Side-chain replacements in a minibinder against MgrA

The binder covers a largely helical surface of the Holdemania HTH-type transcriptional regulator MgrA, including a methionine-rich helix near the N terminus and a hydrophobic patch beside the charged C-terminal tail. All structures and binding effects described here are computed, not measured.

Target sequence: MSEQVMEMMSLLRQINMRLHHCLKELYEPLGLTGPQAVVMIELFKEDGQRICDLAETAGMTVSNISAICQRLERNGFLHRVRSQQDQRTVRICLSEKSLQLIRDCDHQIALQSDQISLKMTPAELDEINSGLRKLNAFLDREDL

Starting binder, 90 residues: PPAEDRGLPPHAQEILAYVDRKFKATSRDLADAVERGDSARAIRRAMKRALAIMQLWFQLRFGGDIDPGKLTPAEVDREHEEQARFFIRR

Computed backbone of the complex, before any changes:
């Protein structure tokens, strides 16, 4: 039992490490930092966010988001758009360059997903999903 | 330690090693709780504490949000407890 628990925690960290390295390989050649990549991903999910909304979705301070957006704008990854109705409302929008880069990354992720399907049997995938569902349900309960 | 850690200042390397030891220790705490047959609630809390330090380990290595070179072990412990309380309350 103790060995199985230690193995589970080790596997979780190793899998998480592999995911982080995969993401790093996608954003580093573009000259992006991890925080910059997070901001771009959040804007891809919902473009045109205000700085304060983006801070909340990205889990960063408003000051940090503002600095990141300034550098991304300088490098042509995003634009600031001011509302005609309210000049104090500034929204952050991805440039076409950024949309193309994200589409290319999305395509690479889809290709990797297809390769995984070719290397795993449906029975193996069902077994993995069963374990992940059990773990997720166990963690989802409140501990008041 | 991973090869990429060796490019960091010595203090940052020490803090990353400290966090790695905390991850192993909290994982052992979870294993011990399971071995004792603690309640599901106690086991879940122990797991959430291990996941909190795992998240901190990745934030220091990949997130860029927290500079390990600017932390002490006591500040690591404080950050761990704050993140653990967040996970436990969810």
């Amino acid at each position: 039992m103790s060995e199985q628990v230690m193995e589970m925690m080790s596997l979780l960290r190793q899998i998480n490490m592999r995911l982080h390295h995969c993401l790093k390989e996608l954003y580093e050649p573009l000259g992006l930092t991890g925080p910059q990549a997070v901001v771009m991903i959040e804007l891809f999910k919902e473009d045109g966010q205000r700085i304060c909304d983006l801070a909340e979705t990205a889990g960063m301070t408003v000051s940090n988001i503002s600095a990141i957006c300034q550098r991304l704008e300088r490098n042509g990854f995003l634009h600031r758009v001011r509302s005609q109705q309210d000049q104090r409302t500034v929204r952050i929008c991805l440039s076409e360059k950024s949309l193309q880069l994200i589409r290319d990354c999305d395509h690479q992720i889809a290709l990797q997903s297809d390769q995984i399907s070719l290397k795993m049997t449906p029975a193996e995938l069902d077994e993995i999903n069963s374990g992940l569902r059990k773990l997720n349900a166990f963690l989802d309960r409140e501990d008041l | 330690p991973p090869a990429e850690d060796r490019g960091l200042p010595p203090h940052a390397q020490e803090i990353l090693a400290y966090v790695d030891r905390k991850f192993k220790a909290t994982s052992r705490d979870l294993a011990d709780a399971v071995e004792r047959g603690d309640s599901a609630r106690a086991i879940r809390r122990a797991m959430k504490r291990a996941l909190a330090i795992m998240q901190l380990w990745f934030q220091l290595r990949f997130g860029g949000d927290i500079d390990p070179g600017k932390l002490t072990p006591a500040e690591v412990d404080r950050e761990h407890e704050e993140q653990a309380r967040f996970f436990i309350r969810r």

At the start, binder helix 1 lies along the target from M1 to R13, while helix 2 reaches from target F138 and D143 to H21. Replacement positions always refer to the binder. Each design is made from the running best, initially the starting binder, and its replacements are kept only where stated.

The binder with R to L at position 90 should bind the target about as avidly as the running best. The terminal arginine only grazes target R141 and E142, and leucine finds no lasting partner, so little appears to be at stake.

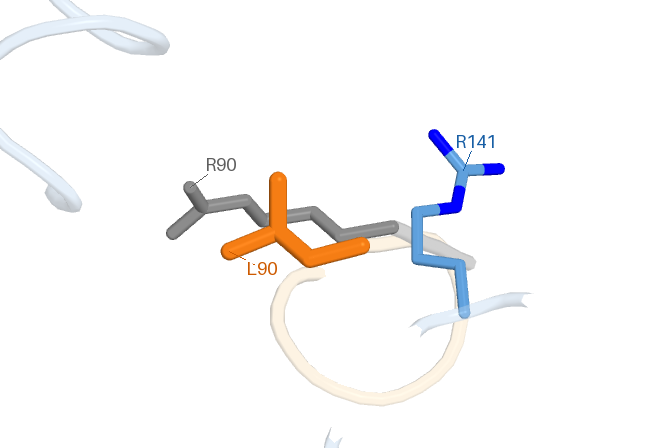
R to L at position 90 near target R141, with the old side chain gray, the new one orange and target residues blue. Throughout, dashed lines are the polar contacts of just the one model drawn; the text counts only contacts that most of the models share.

L to F at position 30 versus the running best is a predicted tie. On helix 1, leucine rests against target V5 and M9. Phenylalanine keeps both and reaches target M8, but the added hydrophobic contact brings no evident benefit.

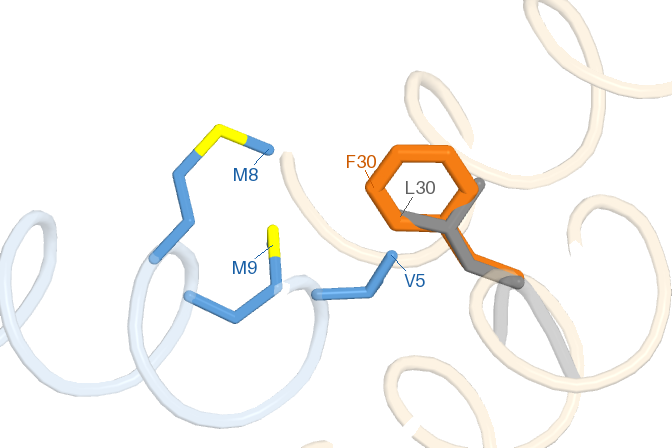
L to F at position 30, with target V5, M8 and M9.

If F to L at position 23 and L to Y at position 30 are made, the binder is expected to bind far worse. The original helix 1 residues together cover target V5, M9 and R13, whereas the variant cannot be placed reliably on the target. Losing the ring at 23 or burying a hydroxyl at 30 could be responsible.

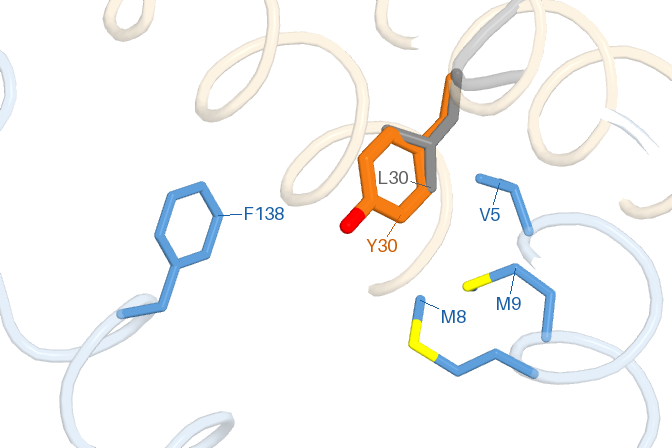
L to Y at position 30, overlaid on the earlier pose with target V5, M8, M9 and F138.

In this binder, F to W at position 23 with S to F at position 27 reduces predicted binding. Tryptophan retains target R13 but loses M9, while phenylalanine meets target M6 and M9 as serine did. Binder A31 also leaves target S2 and V5, suggesting that the added bulk unsettles helix 1.

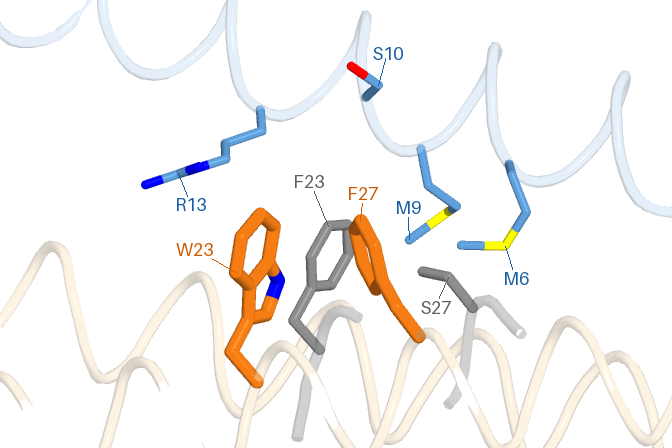
S to F at position 27 and F to W at position 23, with target M6, M9, S10 and R13.

Weaker binding is computed for F to Y at position 23 with F to I at position 62. Tyrosine keeps target R13 but not M9. On helix 2, the shorter, branched isoleucine gives up the ring's contacts with target M17, H20 and H21. Either loss of packing could account for the result.

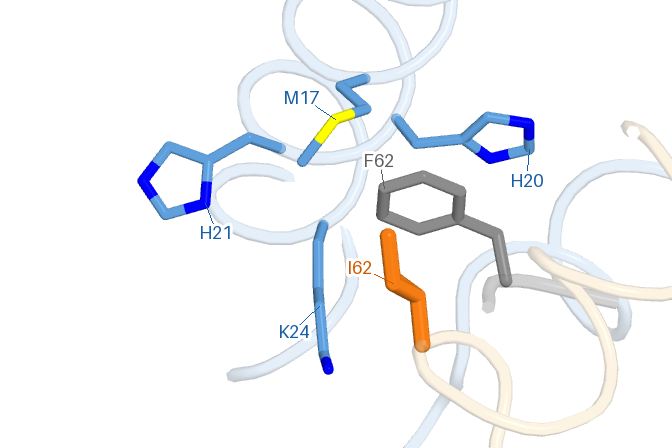
F to I at position 62, with target M17, H20, H21 and K24.

The predicted verdict on F to N at position 58 is essentially unchanged binding. This helix 2 phenylalanine lies against target R13, N16, M17 and H20. Asparagine covers less surface but hydrogen bonds to target N16 and H20, which may compensate for the missing ring.

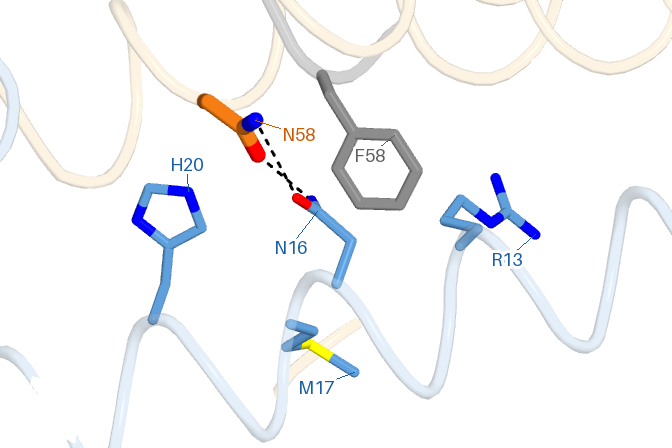
F to N at position 58, with target R13, N16, M17 and H20.

The binder with D to E at position 65 and I to L at position 88 should bind about as avidly as the running best. Both sit in loops. Aspartate only brushes target P35, whereas the longer glutamate reaches target I68 and forms a salt bridge with R71. Position 88 loses a marginal contact with target D143. The contacts do not explain why the new bridge yields no gain.

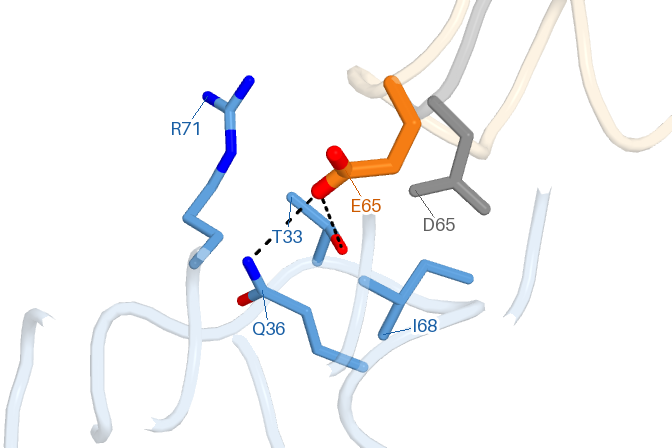
D to E at position 65, with target T33, Q36, I68 and R71.

For I to Y at position 43 with M to L at position 47, the predicted advantage goes to the running best. On helix 2, tyrosine meets target F138 as isoleucine did. Leucine keeps target L139 and gains F138 but loses M8 and L135. Its shorter reach may matter, although a cost from tyrosine cannot be excluded.

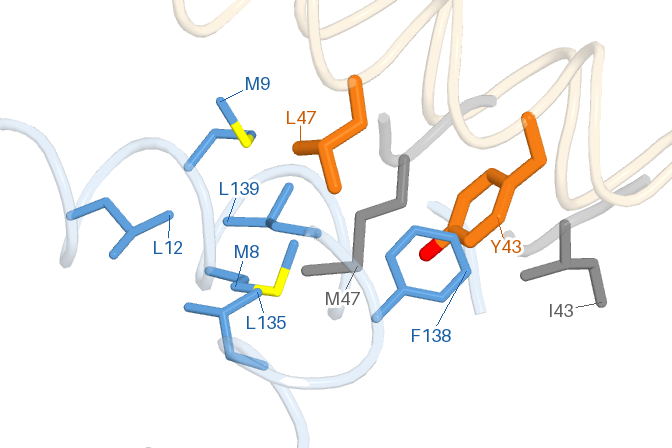
M to L at position 47 and I to Y at position 43, with target M8, L135, F138 and L139.

If E to R at position 4 and M to F at position 47 are made, the binder is expected to bind about equally well. Phenylalanine keeps methionine's partners and adds target M9, L12 and F138. The loop arginine hydrogen bonds to target H21, which glutamate only skimmed, but approaches the positive charge of target K24. Gains and repulsion may cancel.

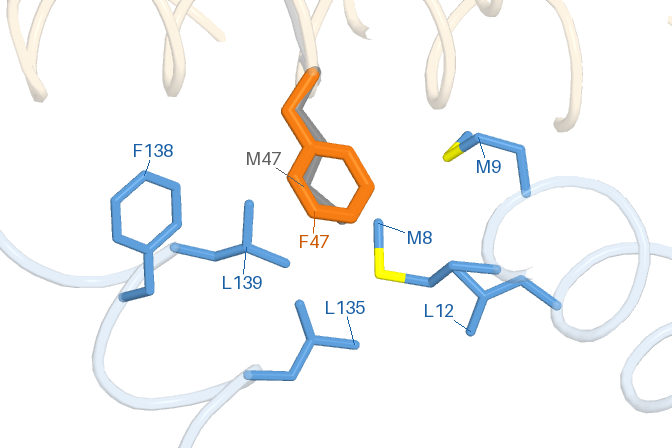
M to F at position 47, with target M8, M9, L12, L135, F138 and L139.

In this binder, S to Q at position 27 with F to Q at position 62 reduces modelled binding. Position 27 keeps target M6 but loses M9, which binder F23 also releases. Glutamine at 62 hydrogen bonds to target H20 and touches P35 while losing M17 and H21, so the new polar contact may not repay the lost packing.

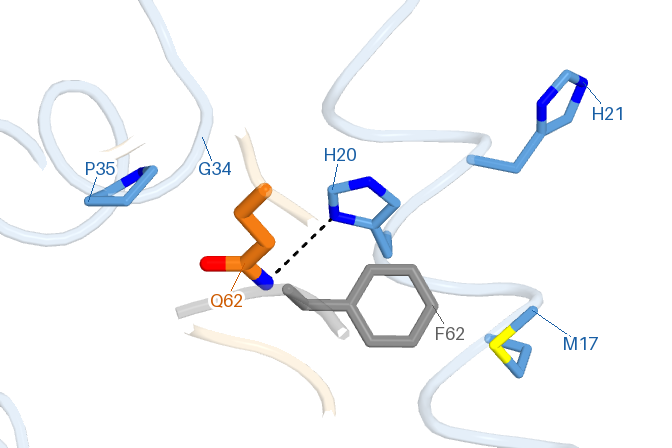
F to Q at position 62, with target M17, H20, H21 and P35.

Essentially unaltered binding is computed for R to M at position 61. This helix 2 arginine scarcely reaches target M17, and methionine makes no persistent contact, consistent with a peripheral position.

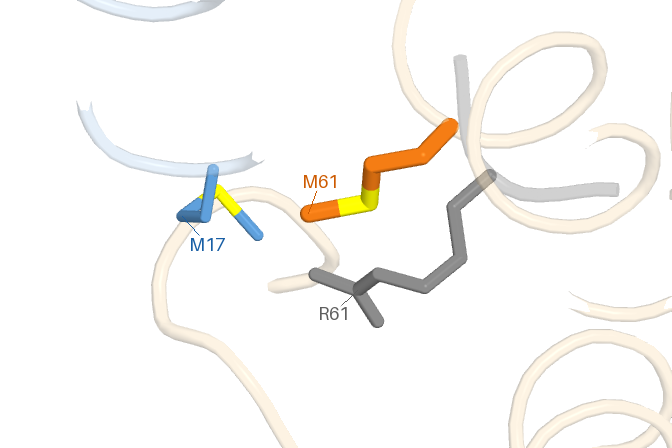
R to M at position 61, with target M17.

The predicted verdict on L to A at position 30 with G to D at position 64 is improved binding, and this design becomes the running best. Alanine withdraws from target M9 and only grazes V5. In the loop, where glycine had no stable partner, aspartate lies against target T33 and forms a salt bridge with R71. Binder F58 also shifts from target R13 and N16 toward G34. The charge pair is a plausible source of the gain, but neither replacement is tested alone.

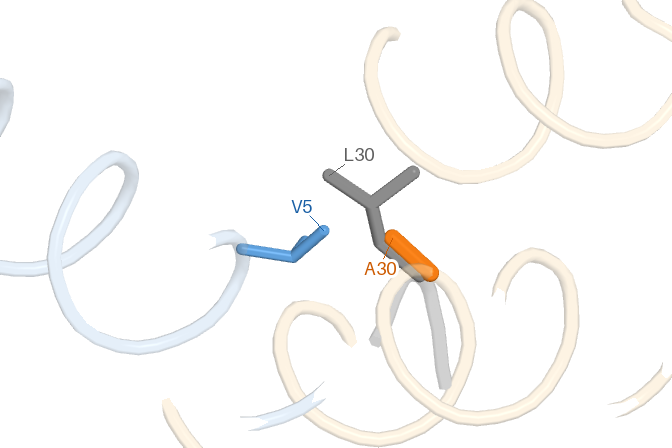
L to A at position 30, with target V5.

The binder with A to W at position 30 should bind far less avidly than the running best. Tryptophan reaches target V5, M8 and M9, much more than alanine does, but binder I43 loses target F138, binder R44 loses target L139 and binder M47 loses target M8. Since phenylalanine was tolerated earlier, the larger indole may exceed the available room and displace helix 2.

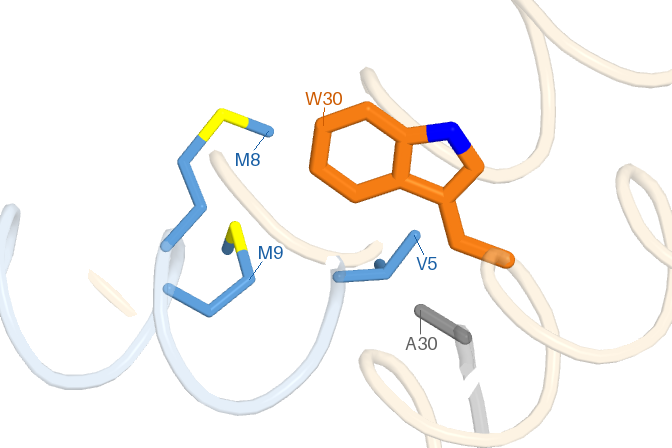
A to W at position 30, with target V5, M8 and M9.

For D to E at position 65 versus the running best, the predicted advantage goes to the variant, which is carried forward. Aspartate at 65 shares target R71 with binder D64, whereas glutamate lies against target I68. The same replacement gave a tie when paired with leucine at 88 in the starting binder. With binder D64 now engaging the arginine, the extra methylene may be better used on nearby hydrophobic surface.

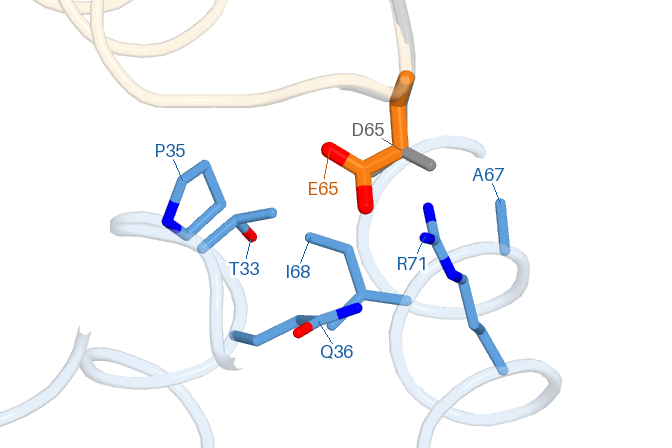
D to E at position 65, with target P35, A67, I68 and R71.

If F to D at position 23 and F to S at position 86 are made, the binder is expected to bind far worse. Aspartate forms a salt bridge with target R13 but loses M9. On helix 3, phenylalanine covers target A55, M60 and T61, while serine hardly reaches the latter two. The new charge pair apparently cannot offset the removal of both rings.

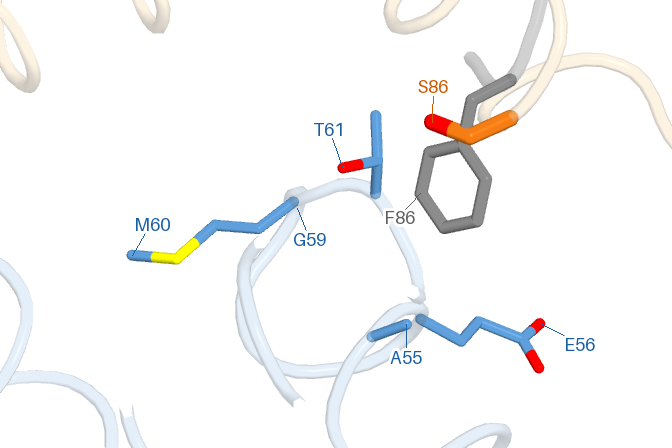
F to S at position 86, with target A55, M60 and T61.

In this binder, V to Y at position 34 with F to D at position 62 reduces predicted binding. Tyrosine on helix 1 keeps target V5 but loses M1. Aspartate preserves the backbone hydrogen bond to target G34 but sheds the ring's packing against H20, H21 and K24. That loss is a plausible cause, though it is not isolated.

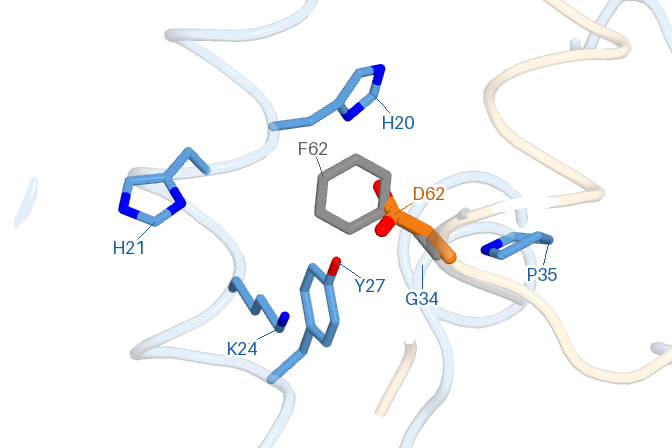
F to D at position 62, with target H20, H21, K24 and G34.

Much weaker binding is computed for D to Y at position 64 with F to M at position 86. Uncharged tyrosine loses target T33 and the salt bridge to R71, and merely brushes P35. Methionine retains only a faint contact with target M60. The loop and helix 3 thus seem to lose their holds together.

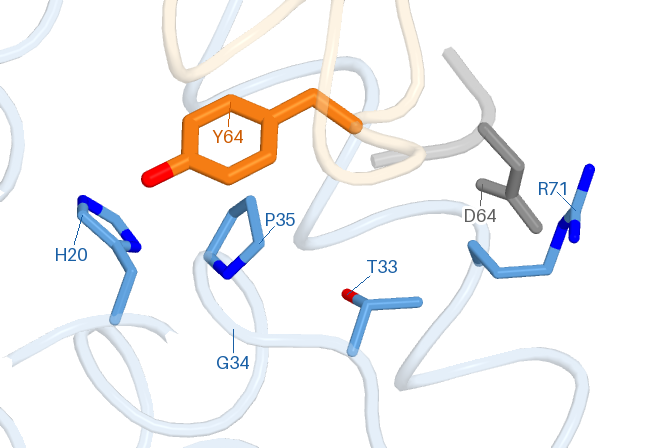
D to Y at position 64, with target T33, P35 and R71.

The predicted verdict on F to W at position 23 with D to E at position 77 is reduced binding. Tryptophan keeps target M9 and R13 and adds S10, while neither acid at 77, on helix 3, engages the target steadily. Helix 2 loses contacts with target N16, V38 and K24 but gains others with M9 and M17. The larger ring may shift the binder, though the contacts give no clear explanation.

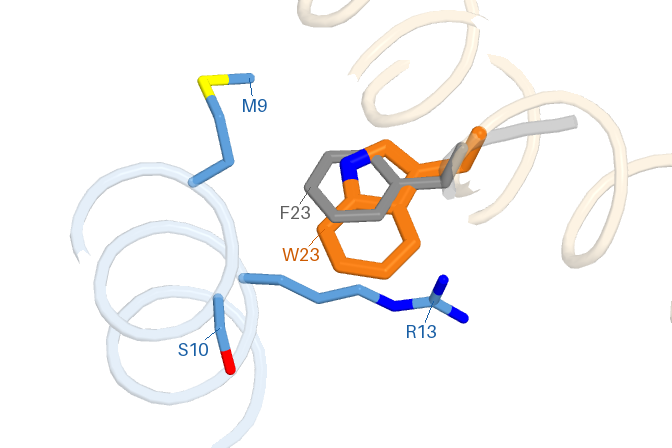
F to W at position 23, with target M9, S10 and R13.

The binder with Q to L at position 59 and F to V at position 86 should bind more avidly than the running best, and both replacements are kept. On helix 2, leucine trades a hydrogen bond to target N64 for nonpolar contact with P35 and M60. Valine keeps target M60 and T61 and exchanges A55 for G59, whose backbone gains a hydrogen bond from binder Q83. Together the replacements may fit this target loop more closely.

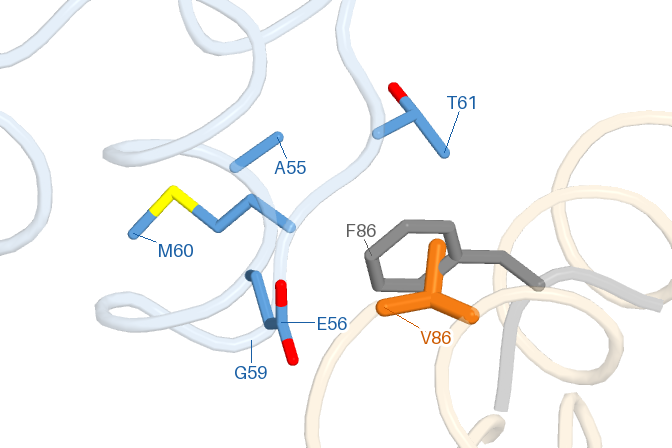
F to V at position 86, with target A55, G59, M60 and T61.

This design is the overall best and is predicted to bind far better than the start, with a confidently modelled interface. It carries L to A at position 30, Q to L at 59, G to D at 64, D to E at 65 and F to V at 86.

Final binder: PPAEDRGLPPHAQEILAYVDRKFKATSRDAADAVERGDSARAIRRAMKRALAIMQLWFLLRFGDEIDPGKLTPAEVDREHEEQARVFIRR

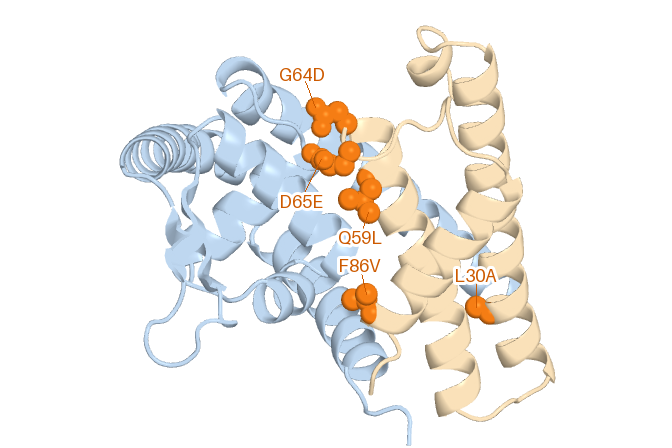
The final complex, with the target pale blue, the binder pale orange and side chains that differ from the start as orange spheres.

Along the target's N-terminal helix, the predictions favor phenylalanine at binder position 23, against target M9 and R13, and at 62, against target H20, H21 and K24. Every design replacing either ring fares worse, though always alongside another replacement. The best design also retains a small serine at 27 and salt bridges from binder D20 to target R13 and binder R44 to target D143. Position 47 appears to suit a hydrophobic side chain that spans target M8 and L139, such as methionine or phenylalanine, while 58 accepts either a ring or a hydrogen-bonding amide.

Farther along the target, the predictions favor aspartate at binder position 64 for target R71, glutamate beside it at 65 for target I68, and an aliphatic pair at 59 and 86 around target M60. They disfavor tryptophan at 30, where alanine suffices. On the less direct evidence of paired replacements, they also argue against enlarging position 27, removing the charge at 64 and choosing side chains at 86 that lose their hold on target M60 and T61.